# Fitting a helical minibinder to a lysozyme inhibitor domain

The target was a C-type lysozyme inhibitor domain-containing protein from Rhodanobacteraceae. Its binding site combined several strands with neighbouring loops, offering aromatic rings, charged side chains and accessible backbone to a 71-residue minibinder.

Target sequence: MKPPRTLLIIPALLLAGCQTPAPGVTAKTFSYRCDDGRSVQASYPDADTAVLTLAGHAHRLHIARSADGARYVGDTWQWWTKGMHDASLAPLKPGETYASAPGVACHAP

Starting binder: QLYNFEGFSEETQMYMQRMLRSLRDLIGSEEDLEEAVRQARESLRQNPEDEEEVIEEFRKRLRDMARRKQQ

Folding the sequences together gives this model.
């Protein structure tokens, strides 16, 4: 009967601490009410990203080109902020990076 | 690249950075963006009680810069 090879007692177990999410910047959440009656919670974890919560589902959007305000796009949504209190929410059709559908106005107090 | 929006509230600084991220590829000039930022800080110093008016002026200035590049 051959003994199993003594294995690398590797400090790889020390990497378990590296898998704990670092305490990072907690992004503030902004609550919008839209003219169609829905609610949107938006957060901006960095300058290139918006996270929208719609009906309890989170959507990650990425900064996109805009001559006016800050525009974000994801798989299915465009979020376009103009000022601190106003935004537009529009659906993206498959393949769009600029919404052809009209947006609904949303406001945060 | 983070721009210097010293003097504005933290929430406002974050929003102004996001505006510039949307717009920088349209302007094409880092020097023009830095000048717009300096002008926003000066406007705030001259009108410190109305941060939202300064933000609106800044947004309109950026939009006008982008329009000139599209001609």
């Amino acid at each position: 009967m051959k003994p199993p090879r003594t294995l690398l007692i590797i400090p790889a177990l020390l990497l378990a601490g590296c898998q704990t999410p670092a305490p990072g910047v907690t992004a503030k959440t902004f609550s919008y009410r839209c003219d169609d009656g829905r609610s949107v919670q938006a957060s901006y974890p960095d300058a290139d990203t918006a996270v929208l919560t719609l009906a309890g589902h989170a959507h990650r959007l990425h900064i996109a080109r805009s001559a006016d305000g800050a525009r974000y796009v994801g798989d299915t949504w465009q979020w376009w902020t103009k000022g601190m209190h106003d935004a537009s929410l529009a659906p993206l059709k498959p393949g769009e990076t600029y919404a052809s559908a009209p947006g609904v106005a949303c406001h945060a107090p | 690249q983070l721009y210097n929006f010293e003097g504005f509230s933290e929430e406002t600084q974050m929003y102004m950075q996001r505006m510039l991220r949307s717009l920088r590829d349209l302007i094409g000039s880092e020097e023009d963006l830095e000048e717009a930022v300096r002008q926003a800080r000066e406007s705030l110093r001259q009108n410190p009680e109305d941060e939202e008016e300064v933000i609106e002026e800044f947004r309109k200035r950026l939009r006008d810069m982008a329009r000139r590049k599209q001609q």

The binder's first helix ran from target Phe30, past Tyr44 and Tyr72, to the loop spanning Ala64 to Gly69. Its third helix met that loop too, and reached target His85 in another. All structures and binding effects here were computed rather than measured, and may be mistaken. Each candidate was made from, and compared with, the best design so far, called the parent sequence.

## The first helix and the loop around target Ser66

For R21P+L26K, the predicted outcome was a large loss of affinity. Binder Arg21 had rested against target Ala47, and Leu26 against target Arg65, Ser66 and Ala67, but the candidate could not be placed reliably. Proline may have distorted the helix, or lysine may have been repelled by Arg65; their effects could not be separated.

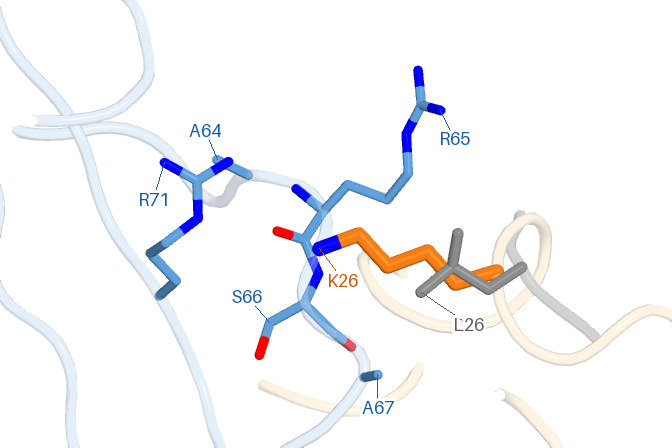
L26K is overlaid on the parent's pose near target Arg65, Ser66 and Ala67, with the old side chain gray, the new one orange and target residues blue. Only one of the repeated predictions is pictured each time, with dashes for its possible hydrogen bonds; the description keeps to bonds found in a majority of the models.

The L26F+R59L variant showed essentially unchanged predicted binding and was not kept. Binder Phe26 covered the same loop residues as leucine. Binder Arg59 had formed a salt bridge with target Asp68, whereas Leu59 only grazed target Gly83. Binder Ala66 also lost touch with target Ala67. A new salt bridge from binder Asp25 to target Arg65 may have offset these losses.

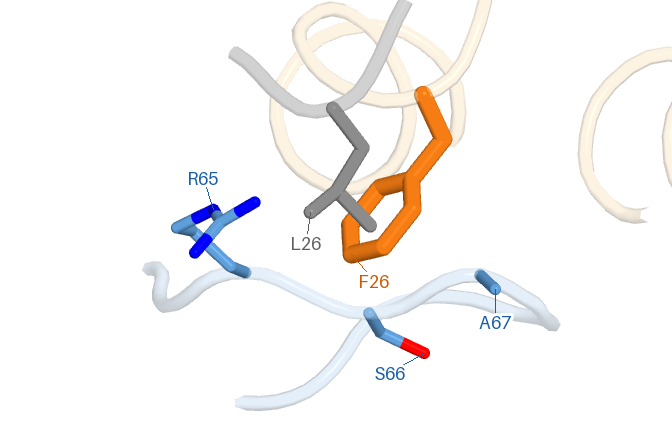
L26F is shown beside target Arg65, Ser66 and Ala67.

Grafting E11D+S22R onto the parent sequence greatly loosened its modelled grip. Binder Glu11 had leaned on target Phe30. Binder Ser22 had nestled against target Ile63 and Ser66, hydrogen bonding to the backbones of Ala64, Ser66 and Arg71. No dependable complex emerged, plausibly because arginine was too bulky for serine's close-fitting niche, although this pair alone could not establish that.

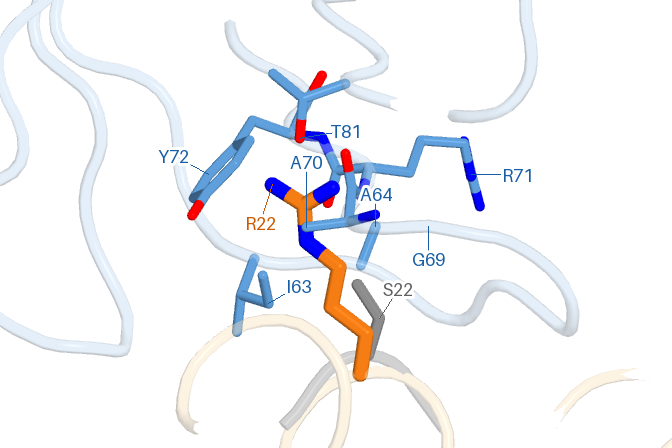
S22R is overlaid on the parent's pose among target Ile63, Ala64, Arg71 and Tyr72.

## The third helix, facing target Ala67 and Asp68

For A66M, the prediction was no real change in affinity, and the parent sequence stayed. Binder Met66 touched target Ala67 just as alanine had, while binder Leu26 lost its contact with that residue. The longer side chain found no new partner.

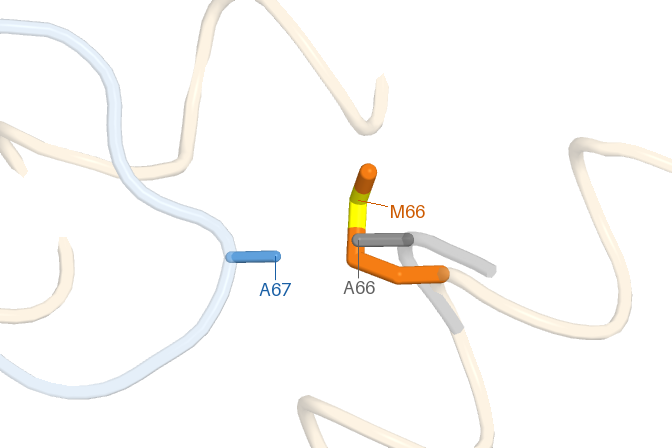
A66M is shown next to target Ala67.

The R59M variant showed poorer predicted binding. Binder Met59 lay against target Lys82, but the salt bridge to target Asp68 was gone. Methionine retains much of arginine's reach without its charge, suggesting that losing the bridge was costly when no other charge pair made up for it.

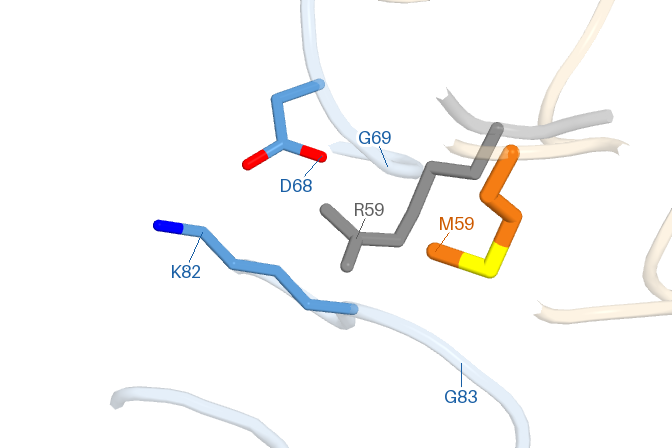
R59M is shown with target Asp68, Lys82 and Gly83.

Adding R21F+R59L to the parent sequence sharply weakened its computed hold. The mutations replaced the binder arginines facing target Ala47 and Asp68, and no convincing bound arrangement remained. Since R59L had been tolerated alongside L26F, suspicion fell on binder Phe21, though that tolerance might itself have depended on Phe26.

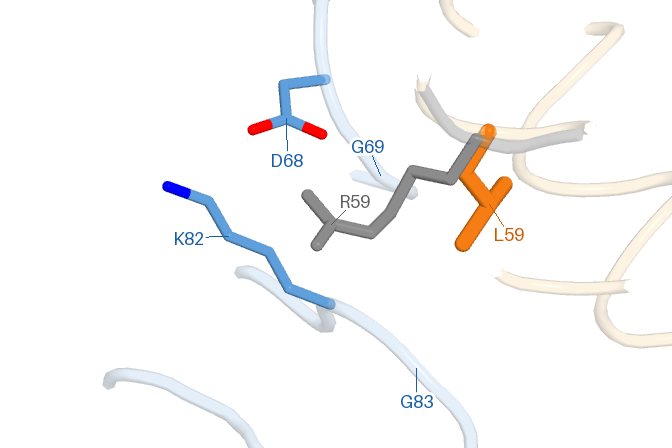
R59L is overlaid on the parent's pose near target Asp68 and Lys82.

## Across the site, from target Tyr44 to the loops

For R18L+R21N, a large drop in affinity was predicted. Binder Arg18 had lain against target Tyr44 and hydrogen bonded to Tyr72, with binder Arg21 meeting target Ala47 one helical turn along. The candidate's placement was uncertain. Leucine's side chain cannot hydrogen bond and asparagine has less reach than arginine, so either mutation could have contributed.

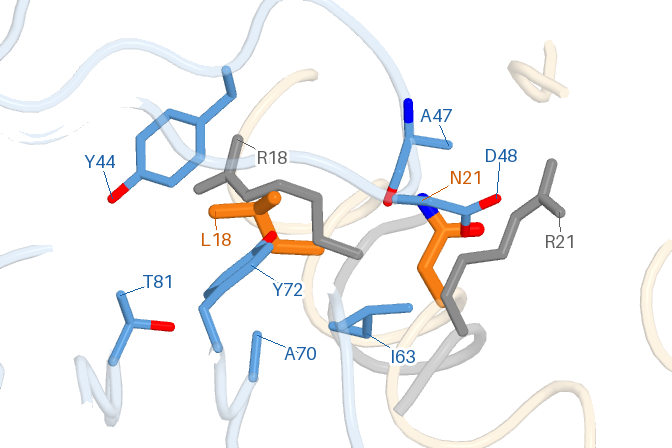
R18L+R21N is shown with target Tyr44, Ala47, Asp48 and Tyr72.

The Y15N+R59Y variant was predicted to bind far more poorly. Binder Tyr15 had covered target Gly83 and Met84 while hydrogen bonding to the Gly83 backbone. Asparagine was probably too short for both jobs, and tyrosine at binder position 59 offered no charge to target Asp68. There was no trustworthy structure in which to check either idea.

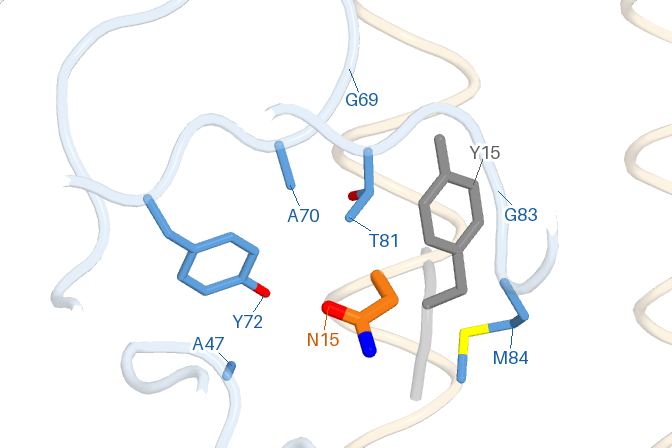
Y15N is shown near target Thr81, Gly83 and Met84.

Introducing Y15I+R63E greatly loosened the parent sequence's predicted grip, leaving no clear docking position. Isoleucine lacked the ring and hydroxyl of binder Tyr15. Binder Arg63 had sat against target Asp68, so glutamate there may also have brought like charges together.

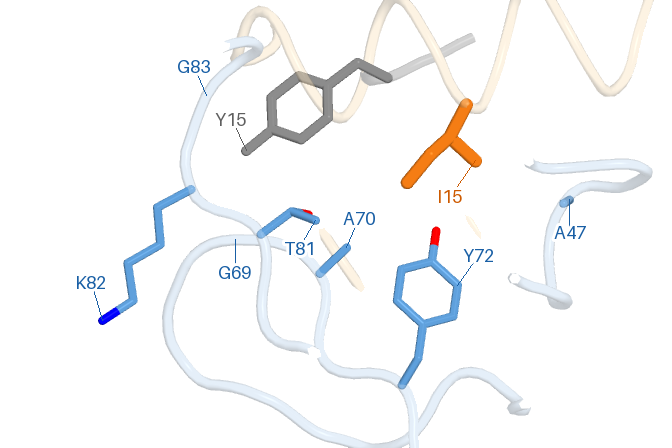
Y15I is shown near target Thr81, Lys82 and Gly83.

For L23F+R59F, the computed result was a steep loss of affinity. Binder Leu23 had touched target Ala67, next to the Asp68 held by binder Arg59. The new contacts could not be resolved, but a rigid ring at position 23 may have crowded the loop just as the other mutation removed the salt bridge.

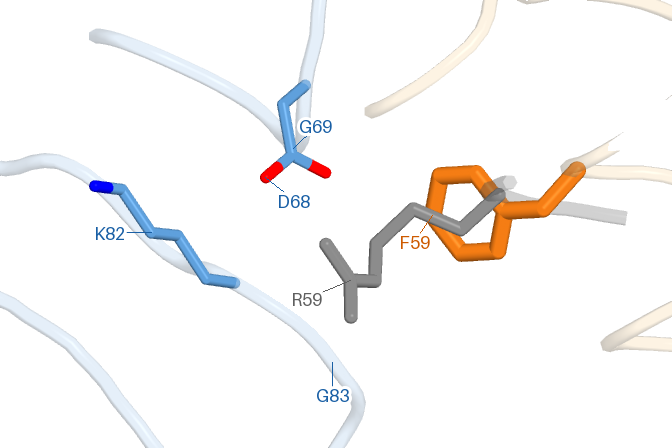
R59F is shown with target Asp68, Gly69, Lys82 and Gly83.

## The binder's periphery and the region around target Lys82

The Q17N+D64E variant showed better predicted binding and became the parent sequence. Neither binder position had a steady target contact before or after. Elsewhere, binder Tyr15 gained a hydrogen bond to the backbone of target Thr81. A subtle shift of the helices was possible, but the contacts did not reveal how either mutation acted.

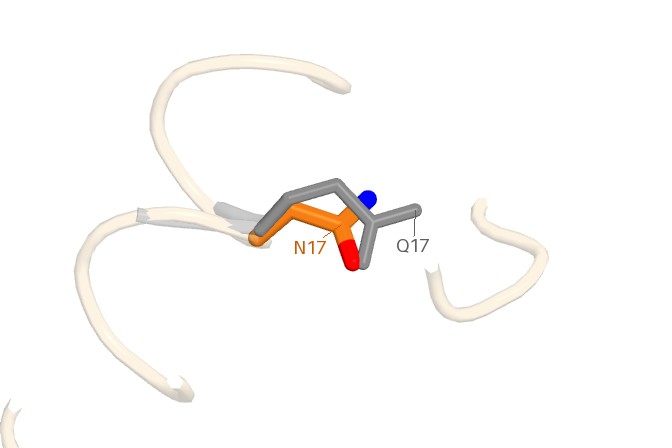
Q17N is shown with no target residue near enough to draw.

Grafting R59V onto this new parent sequence severely weakened its modelled hold. Binder Arg59 had paired with target Asp68 and also rested on Lys82, whereas valine made no lasting contact. Binder Tyr15 lost its bond to target Thr81, and binder Leu26 and Arg63 lost their packing against target Arg65 and Asp68, respectively. A short, branched side chain here seemed to unsettle both helices at the interface.

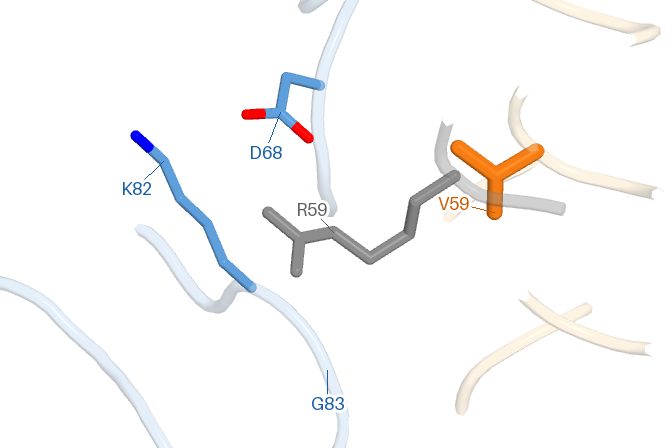
R59V is shown with target Asp68, Lys82 and Gly83.

For L2A+Y15L, the predicted outcome was a large loss of affinity. Binder Leu2, in a loop, had only brushed target Ala47, and alanine gave up that touch. Binder Leu15 still lay against target Gly83 and Met84 but lacked tyrosine's hydrogen bonds to the Thr81 and Gly83 backbones. Those missing bonds were the likelier cause, although Y15L was not tested alone.

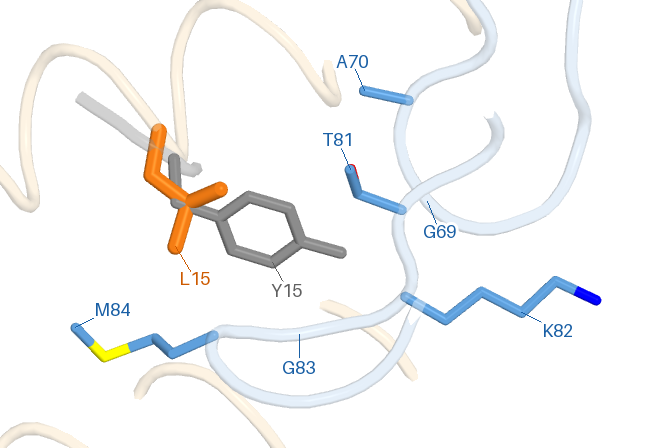
Y15L is shown beside target Thr81, Gly83 and Met84.

## From target Lys28 back to Ser66

The E11D+E49D variant was predicted to bind better, and both mutations were carried forward. Binder Glu11 by now lay against target Lys28 and Phe30 and formed a salt bridge with the lysine; Asp11 did the same. Binder position 49, in a loop, had no steady contact in either form. The contacts therefore left the gain unexplained. Still, the acceptance of Asp11 pointed toward S22R as the problem in the earlier pair.

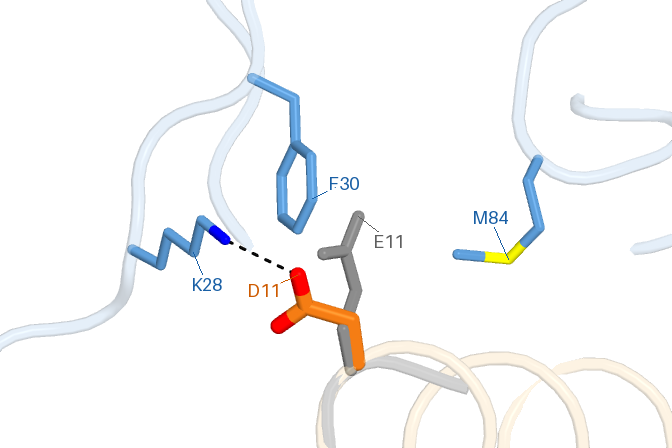
E11D is shown with target Lys28, Phe30 and Met84.

Adding L26F+R59K to the updated parent sequence greatly loosened its computed grip. Binder Phe26 touched only target Ala67, giving up leucine's contacts with Arg65 and Ser66, and binder Ala66 parted from Ala67. Binder Lys59 hydrogen bonded to the backbone of target Lys82 instead of pairing with Asp68. Positive charge alone apparently did not reproduce arginine's role, though the loss could have come from either position.

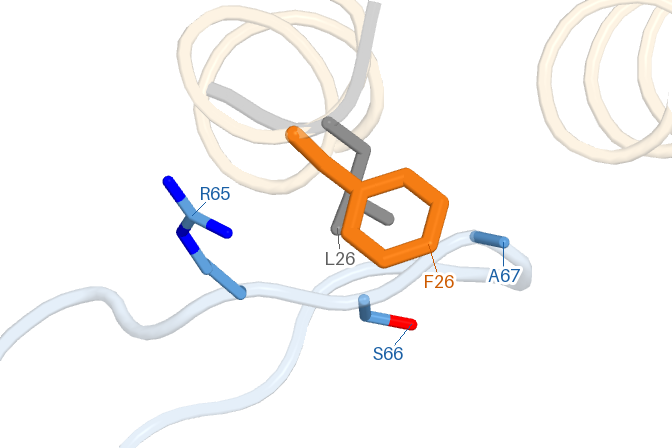
L26F is shown against target Arg65, Ser66 and Ala67.

For R18D+S22D, the expected affinity fell a long way, and no credible complex was found. Aspartate at binder position 18 probably could not reach target Tyr44 and Tyr72 as arginine had. At position 22, it would have pushed a charge into the snug space where serine bonded to the target's backbone.

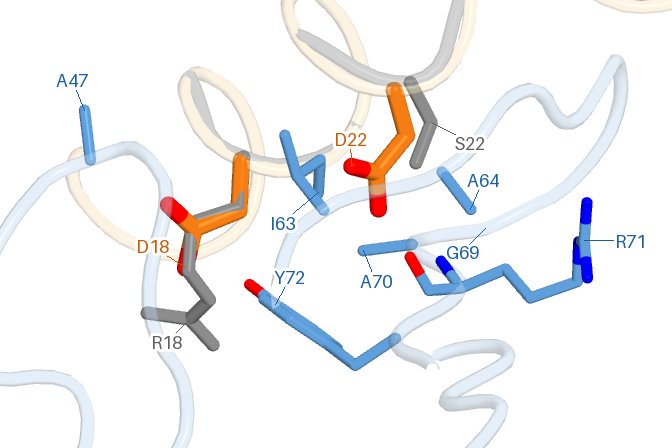
R18D+S22D is overlaid on the parent's pose near target Ile63, Ala64, Arg71 and Tyr72.

The L23A variant showed better predicted binding and was adopted. In the parent sequence, binder Leu23 had only skimmed target Ser66 and Ala67. Ala23 formed a backbone-to-backbone hydrogen bond with Ser66, although binder Ala66 lost contact with target Ala67. Trimming the side chain may have let the helix settle closer to the loop, an interpretation consistent with the poor showing of the candidate carrying Phe23.

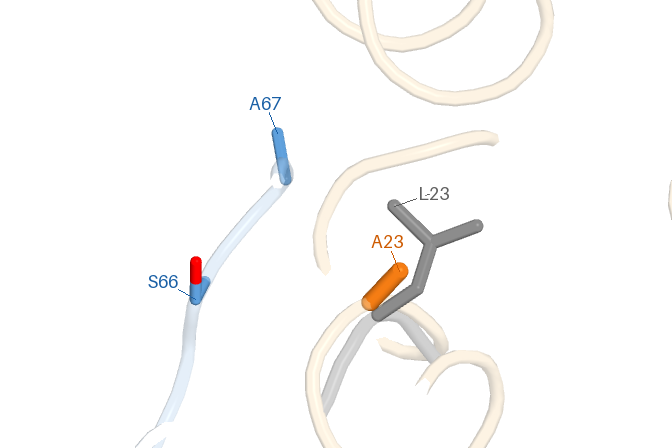
L23A is shown beside target Ser66 and Ala67.

## The interface as a whole

The best design overall carried E11D+Q17N+L23A+E49D+D64E. It was predicted to bind far better than the starting binder, and its interface was modelled with confidence.

Final binder: QLYNFEGFSEDTQMYMNRMLRSARDLIGSEEDLEEAVRQARESLRQNPDDEEEVIEEFRKRLREMARRKQQ

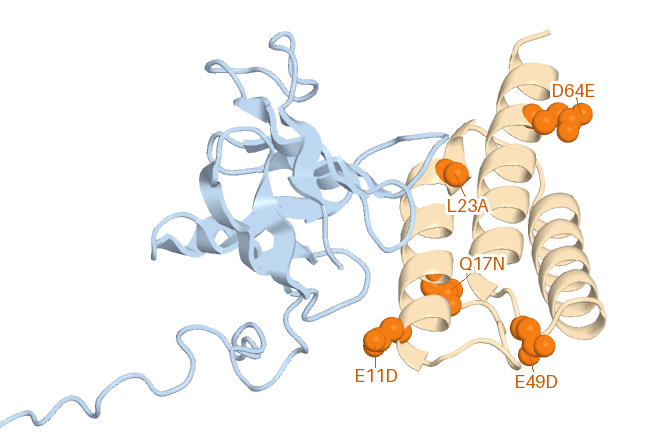
The final complex is shown with the target pale blue, the binder pale orange and the side chains that differ from the start as orange spheres.

The predictions favored a first helix that combined close packing with hydrogen bonds, especially to the target's backbone. That meant tyrosine at binder position 15 for target Thr81 and Gly83, a small polar serine at 22 for target Ala64, Ser66 and Arg71, and a compact alanine at 23. Long arginines served at binder position 18, against target Tyr44 and Tyr72, and at 21, which in the final complex paired with target Asp48. An acidic residue at 11 faced target Lys28, and leucine at 26 covered the Ser66 loop. Apart from position 23, these preferences rested on paired mutations and modelled contacts.

On the third helix, the favored design held target Asp68 with binder Arg59 and Arg63, and single mutations directly supported keeping Arg59. Binder Glu52 hydrogen bonded to target His85 but was never varied, and extra bulk at position 66 brought no predicted benefit. The predictions argued against removing the binder's Tyr15 hydroxyl, replacing its interface arginines, placing proline within the first helix, or adding bulk or charge at position 22 and bulk at 23. They favored preserving this polar network while making conservative mutations around it.